# Reading a Nanobody Interface with a DUF7683 Protein

The target, a DUF7683 domain-containing protein from Enterobacterales: MIIYSVELFDKHTEMLKSEIEIPKEKVHEVSKIMGWSSDAERAFLNGIAGFNVNIEQAKSLETLLGKKFYASDLIIQISGGEVQ

The starting nanobody: QVQLQESGGGLVQPGGSLRLSCAASGFEISKSHVNWVRQAPGEGREWVSSIRGKSSKIYYADSVKGRFTIARDNVKNTLYLLMDSLKSDDTAVYYCARSSPDGYGGFGAFSSWGQGTQVTVSS

Predicted structure:
């Protein structure tokens, strides 16, 4: 099973503070926000890719997901991966 | 301070199995991106497998998929690599490594490393 999430890391400790699930049906909209090529979108869907998220992308993702998560002291990433 | 210590390497025949362990201190494995990386004699380092996030997303290099299993024990703060169906090409020093959450989604930037454990596969 492949899951998709926004991952929020503390810049100083580099430890995960929280993880926000992305519904699979929203991945195409995420791809538009991230500006991915079709190859990058396919890699993300297949659970083999991750990307850094900038401020503008984070704000757009907040709107898409209906959740506020941005803070300047975070490193924000997005990834898809297989879970057991 | 962050420390990683690998163990469980050894000499095995082709087709054999080994379990590697990596004891971590100074950080929580359950809240990190952690990896197995190997280096064969005279070669560069090759990423092998990763586990990341609370969701435990798991990734394998194509060369080991279906044969190796990565796992975490959050109580012991320990990372494992279960290696089955070993081949001579798997001969290498195996390292566990913590990813920095910068770079390419944390897959290729490593901030902390262990000392390594030798795995030798020979007939």
């Amino acid at each position: 099973m492949i899951i998709y999430s926004v991952e929020l890391f503390d810049k100083h400790t580099e430890m995960l503070k929280s993880e926000i699930e992305i519904p699979k049906e929203k991945v195409h909209e995420v791809s538009k926000i991230m500006g991915w090529s079709s190859d990058a979108e396919r890699a993300f869907l297949n659970g083999i890719a991750g990307f850094n998220v900038n401020i503008e992308q984070a704000k757009s993702l907040e709107t898409l997901l209906g959740k506020k998560f941005y803070a300047s002291d975070l490193i924000i990433q997005i990834s898809g991966g297989e879970v057991q | 301070q962050v420390q990683l210590q690998e163990s469980g390497g050894g000499l095995v025949q082709p087709g054999g199995s080994l379990r590697l362990s990596c004891a971590a201190s100074g950080f929580e494995i359950s809240k990190s991106h952690v990896n197995w990386v190997r280096q064969a004699p005279g070669e560069g380092r090759e990423w092998v497998s990763s586990i990341r996030g609370k969701s435990s997303k798991i990734y394998y290099a194509d060369s080991v998929k279906g044969r190796f299993t990565i796992a975490r024990d959050n109580v012991k703060n320990t990372l494992y690599l279960l290696m089955d169906s070993l081949k001579s090409d798997d001969t290498a020093v195996y390292y566990c490594a913590r990813s920095s959450p910068d770079g390419y989604g944390g897959f290729g930037a490593f901030s902390s490393w262990g000392q390594g454990t030798q795995v030798t596969v020979s007939s």

The site is mostly strands, offering the target's acidic E7 and E19, nonpolar F9 and L16, and backbone around S79 to E82. The binder reaches it with loops CDR1, CDR2 and CDR3. Numbering is sequential along each chain. Every structure here is predicted, and every binding outcome is inferred from those structures, never measured.

Each variant is compared with its parent, the best design so far, and only improvements are carried forward.

## E28W, R52Q and I58Y

Binder E28 rests on target M15, R52 bonds to target E7 and Q77, and I58 pairs backbones with target E82. Is this variant a weaker or stronger partner?

Result: Far weaker, the prediction suggests. No reliable pose emerges. Losing the R52 salt bridge may matter, but the replacements cannot be separated.

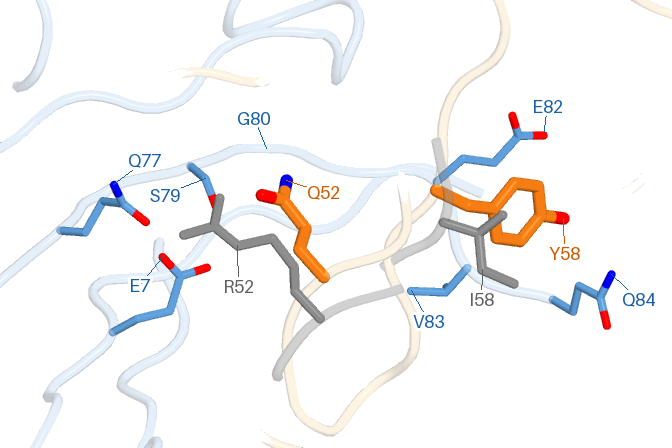
R52Q and I58Y near target E7, Q77 and E82, with old side chains gray, new ones orange and target residues blue. The close-ups each come from a single predicted structure, whose polar contacts are dashed; the text counts only contacts that most of the models share.

## S55R and K57F

In CDR2, S55 hydrogen-bonds to target E19, while K57 forms salt bridges with target E7 and E19. Which better describes this variant, a stronger binder or a weaker one?

Result: A much weaker one in prediction, with no dependable pose. Phenylalanine cannot form salt bridges, a plausible cause.

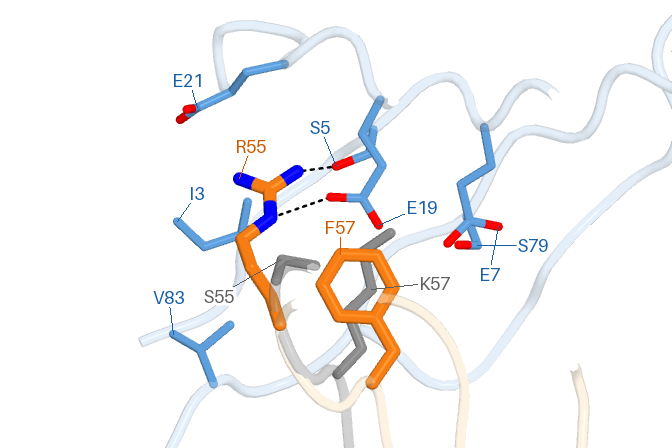
K57F and S55R near target E7 and E19.

## K57L and D102G

Binder K57 also hydrogen-bonds to target S5 and S79, whereas D102 in CDR3 only grazes target N52 and Q77. Could these replacements cost some grip?

Result: Yes, the predicted grip loosens greatly. The binder finds no settled placement, perhaps because position 57 again loses its charge.

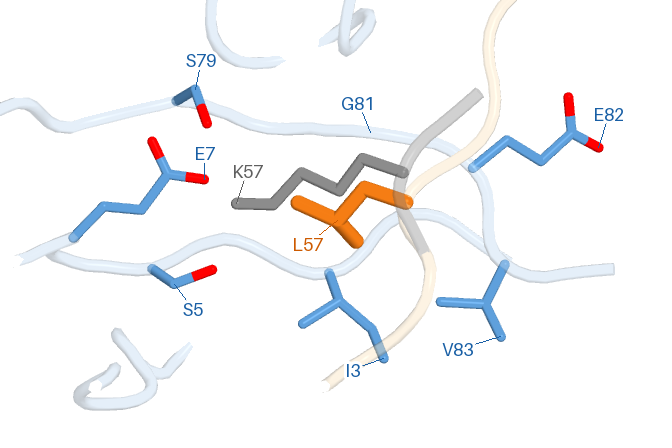
K57L near target S5, E7 and S79.

## S55T and P101A

Binder S55 bonds to target E19, and P101 in CDR3 nestles against target F9, E14 and I75. Would this variant be a stronger or weaker candidate?

Result: Weaker, as modelled. T55 keeps a bond to E19, though not through its backbone. A101 loses I75 and a backbone bond to target Q77, so either replacement could contribute.

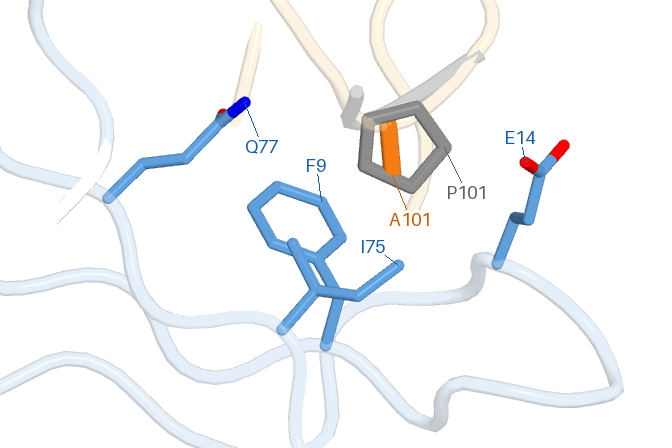
P101A near target F9, E14, I75 and Q77.

## G106Q

G106 in CDR3 has no lasting target contact. Does glutamine make a weaker or stronger partner?

Result: Neither, by prediction. Q106 merely brushes target I48, apparently adding little.

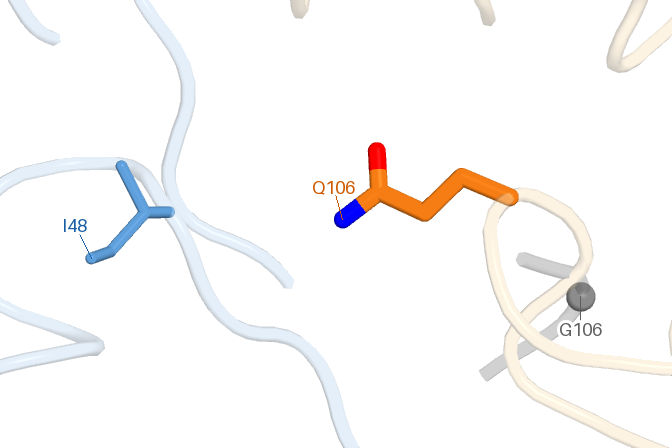
G106Q near target I48, with the old binder overlaid on the new pose.

## S55G and I58R

Binder S55 bonds to target E19, and I58 pairs with the backbone of target E82. Is this variant better described as stronger or weaker?

Result: Neither; predicted binding is about equal. G55 loses the E19 bonds, while R58 preserves the pairing. A new bond from binder K57 to the backbone of target S79 may compensate.

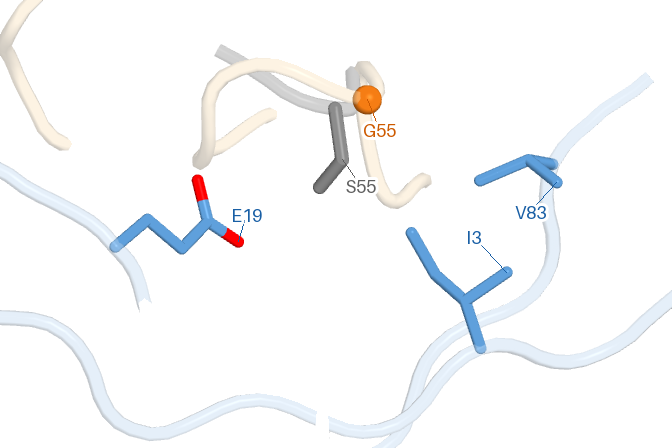
S55G near target I3, E19 and V83.

## S56G and K57F

Binder S56 skims target E82 and V83, while K57 bridges target E7 and E19. Could the grip suffer?

Result: Yes, the computed grip loosens sharply, leaving no trustworthy pose. The recurring loss of lysine is the likelier cause.

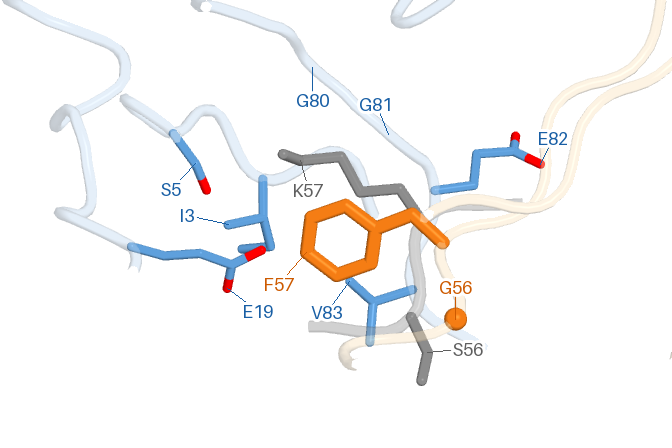
K57F and S56G near target E19, E82 and V83.

## S100R

S100 in CDR3 lightly touches target E14. Would arginine make a stronger or weaker candidate?

Result: Stronger, the prediction suggests, and this becomes the parent. R100 still only grazes E14, so contacts do not explain the gain, though longer-range charge attraction might.

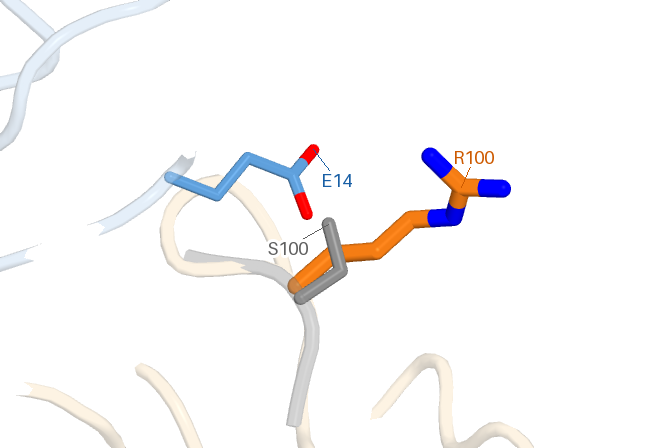
S100R near target E14.

## I58T, G103P and G105F

Binder I58 pairs with target E82 and leans on target Q84, while G103 and G105 both skim target N52 and Q77. Is this variant a weaker or stronger partner?

Result: Stronger, as modelled, and all three replacements are kept. T58 adds a hydrogen bond to the E82 backbone, P103 settles against N52, and F105 makes no stable contact. The added bond or a stiffer CDR3 could be responsible.

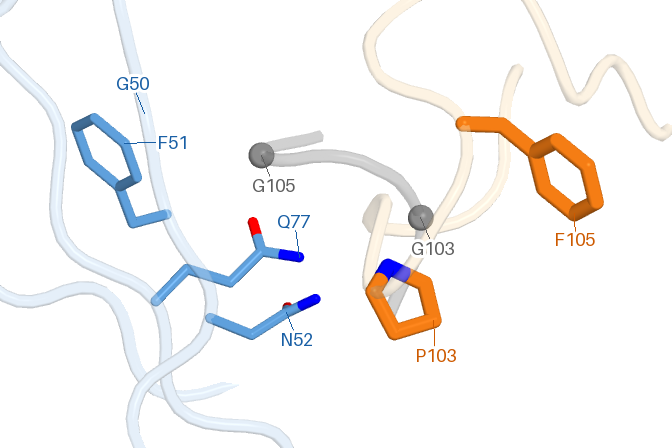
G103P and G105F near target G50, F51, N52 and Q77.

## S30F and Y59D

S30 in CDR1 grazes target L16. Y59 in CDR2 covers target G80 and G81, bonding to the G80 backbone. Which describes this variant, stronger or weaker?

Result: A far weaker predicted binder. F30 remains marginal, and D59 makes no sustained contact. Aspartate probably cannot cover the flat glycine surface as a ring does, and the acidic site may repel it.

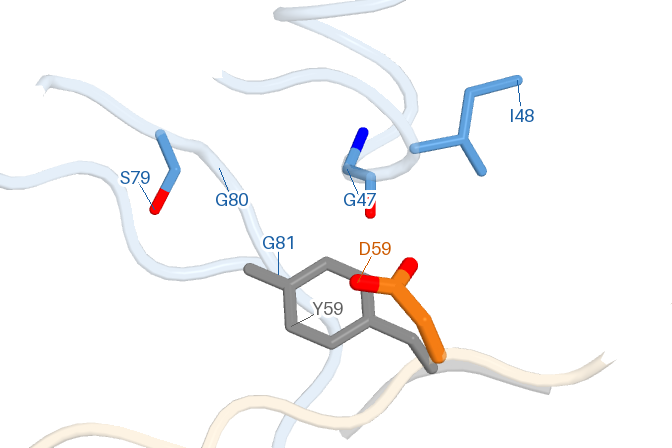
Y59D near target I48, G80 and G81.

## K54H and K57R

The backbone of binder K54 bonds to target E19, and K57 pairs with target E7 and E19. Could these replacements cost some grip?

Result: Yes, the predicted grip loosens greatly. H54 gains packing on target L16, S18 and E19. R57 keeps the E7 salt bridge but loses the one to E19, and binder S55 loses its E19 bonds too. That disruption may outweigh the packing.

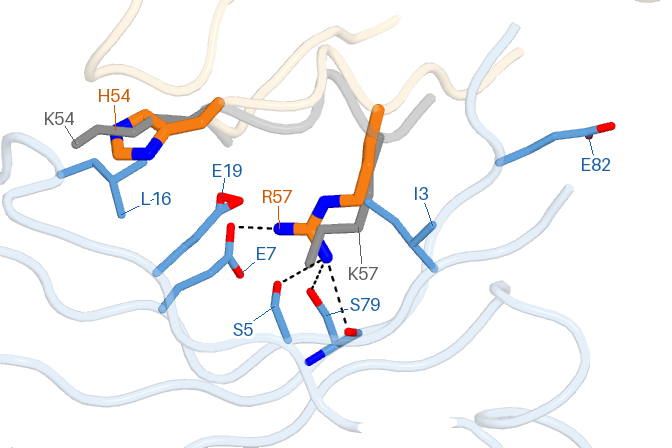
K57R and K54H near target E7, L16 and E19.

## S30E and K54L

Binder S30 hardly reaches target L16, and K54 holds target E19 through its backbone. Would this variant be a stronger or weaker candidate?

Result: Stronger, by prediction, and it becomes the parent. L54 keeps the backbone bond and lies against L16, while E30 has no regular contact. Nonpolar packing plausibly helps, although binder R52 loses its salt bridge to target E7.

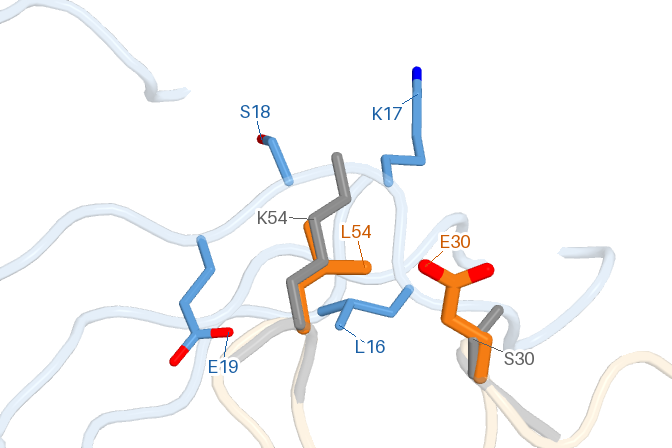
K54L and S30E near target L16, S18 and E19.

## H33I and K57R

H33 in CDR1 rests on target F9, and binder K57 still bridges target E7 and E19. Is this variant a weaker or stronger partner?

Result: Stronger, as computed, and both replacements carry forward. I33 stays on F9, and this time R57 holds both glutamates. Binder R52 regains target E7 and Q77, and the binder's G53 backbone bonds to E7. Arginine's value at 57 seems to depend on its surroundings, and neither replacement can claim sole credit.

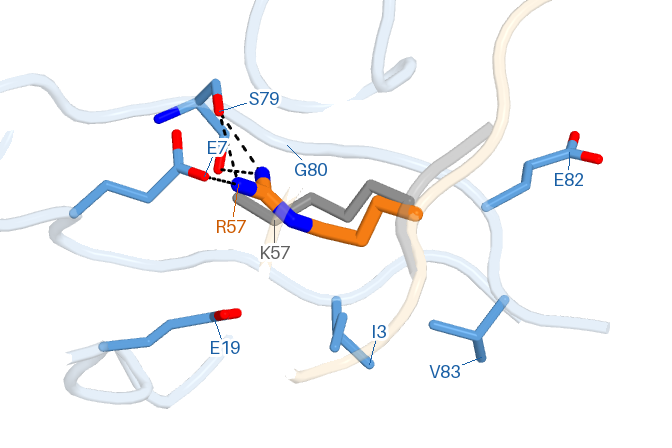
K57R near target E7, E19 and S79.

## S56M and P101A

Binder S56 skims target E82 and V83, and P101 fits against target F9, E14 and I75. Is this a stronger binder than the parent, or a weaker one?

Result: A weaker one, in prediction. M56 stays peripheral, and A101 again loses I75, suggesting that proline fills this spot better.

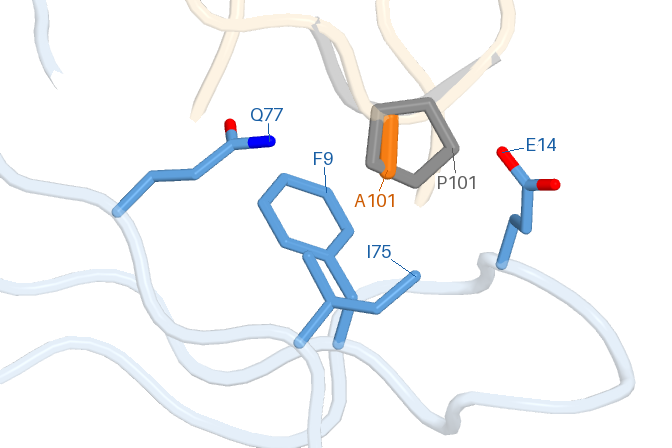
P101A near target F9, E14 and I75.

## P103S and F105M

In this parent, binder P103 lies against target G50, F51, N52 and Q77, and F105 against target I48 and A49. Could replacing them loosen the grip?

Result: No, the predicted grip stays about the same. S103 loses packing, but M105 keeps its neighbours and pairs backbones with A49, perhaps offsetting the loss.

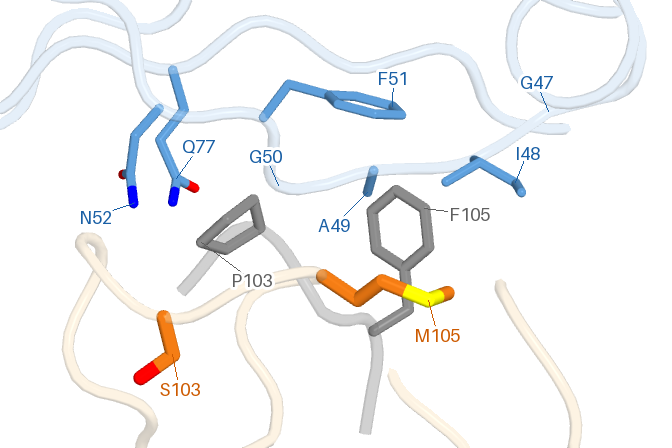
F105M and P103S near target I48, A49, G50 and N52.

## S56T, R57F and F105Y

Binder S56 brushes target E82 and V83, R57 bridges target E7 and E19, and F105 meets target I48 and A49. Would this variant be a stronger or weaker candidate?

Result: Far weaker, as modelled. T56 gains a backbone bond to target Q84, and Y105 loses regular contact. F57 packs against target I3, V83 and nearby residues, but this probably cannot replace the salt bridges.

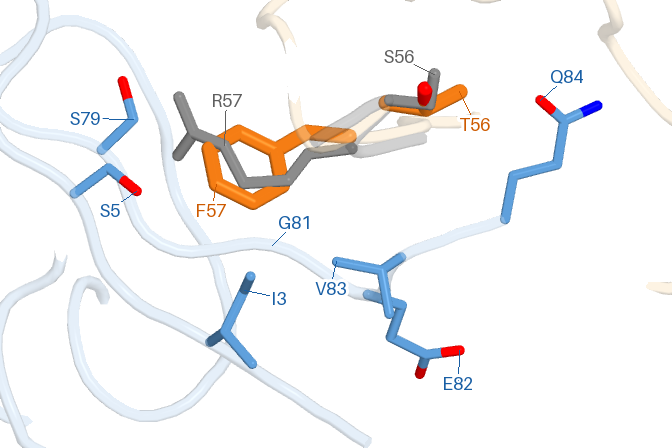
R57F and S56T near target I3, V83 and Q84.

## I33F

Binder I33 sits against target F9. Does an aromatic ring here make a weaker or stronger partner?

Result: Much weaker, the prediction suggests. F33 still meets F9, but binder R52, G53 and L54 lose contacts with target Q77, E7 and S18, respectively. The bulkier side chain may displace CDR2.

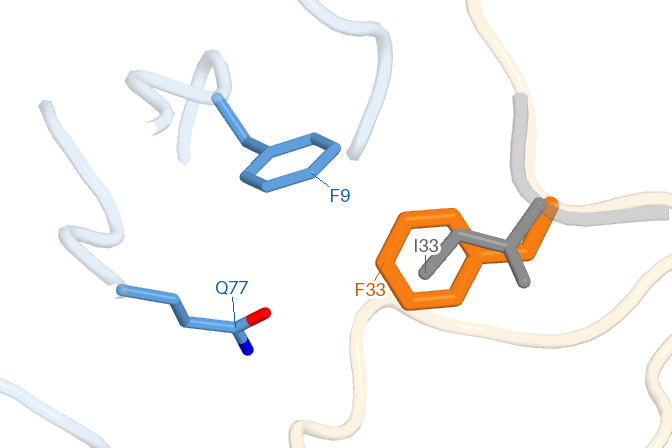
I33F near target F9 and Q77.

## E28D, P103N and F105H

Binder E28 now only grazes target M15, P103 covers target G50 to N52 and Q77, and F105 touches target I48 and A49. Which fits this variant, stronger or weaker?

Result: Neither; it is predicted to bind about equally. D28 stays marginal, N103 loses packing and H105 keeps I48. New contacts, including binder R57 with target S5, may compensate.

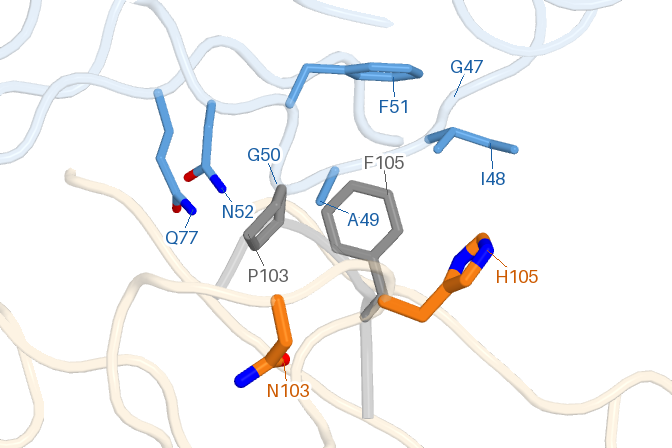
F105H and P103N near target I48, G50 and Q77.

## What this target wants

The best design carries S30E, H33I, K54L, K57R, I58T, S100R, G103P and G105F, and is predicted to bind far better than the start.

Its sequence: QVQLQESGGGLVQPGGSLRLSCAASGFEIEKSIVNWVRQAPGEGREWVSSIRGLSSRTYYADSVKGRFTIARDNVKNTLYLLMDSLKSDDTAVYYCARSRPDPYFGFGAFSSWGQGTQVTVSS

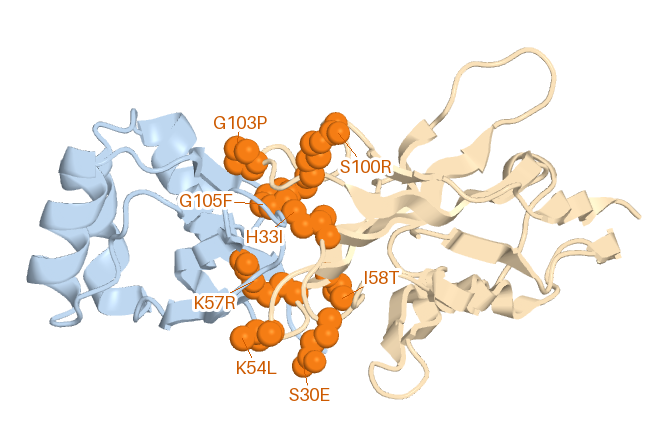
The final complex, with the target pale blue, the binder pale orange and side chains changed from the start as orange spheres.

The predictions favor positive charge facing the target's glutamates: binder R52 at E7, R100 at E14, and lysine or arginine at 57, placed to reach both E7 and E19. Around these, they favor fitted packing, with binder I33 on target F9, L54 on target L16, Y59 over target G80 and G81, and P101 against target F9 and I75. Binder T58 adds bonding to the target's E82 backbone. Most of these preferences are inferred from combined replacements.

Binder positions 103, 105 and 106 appear more forgiving. The predictions argue against a nonpolar residue at 57, phenylalanine at 33, aspartate at 59 and alanine at 101.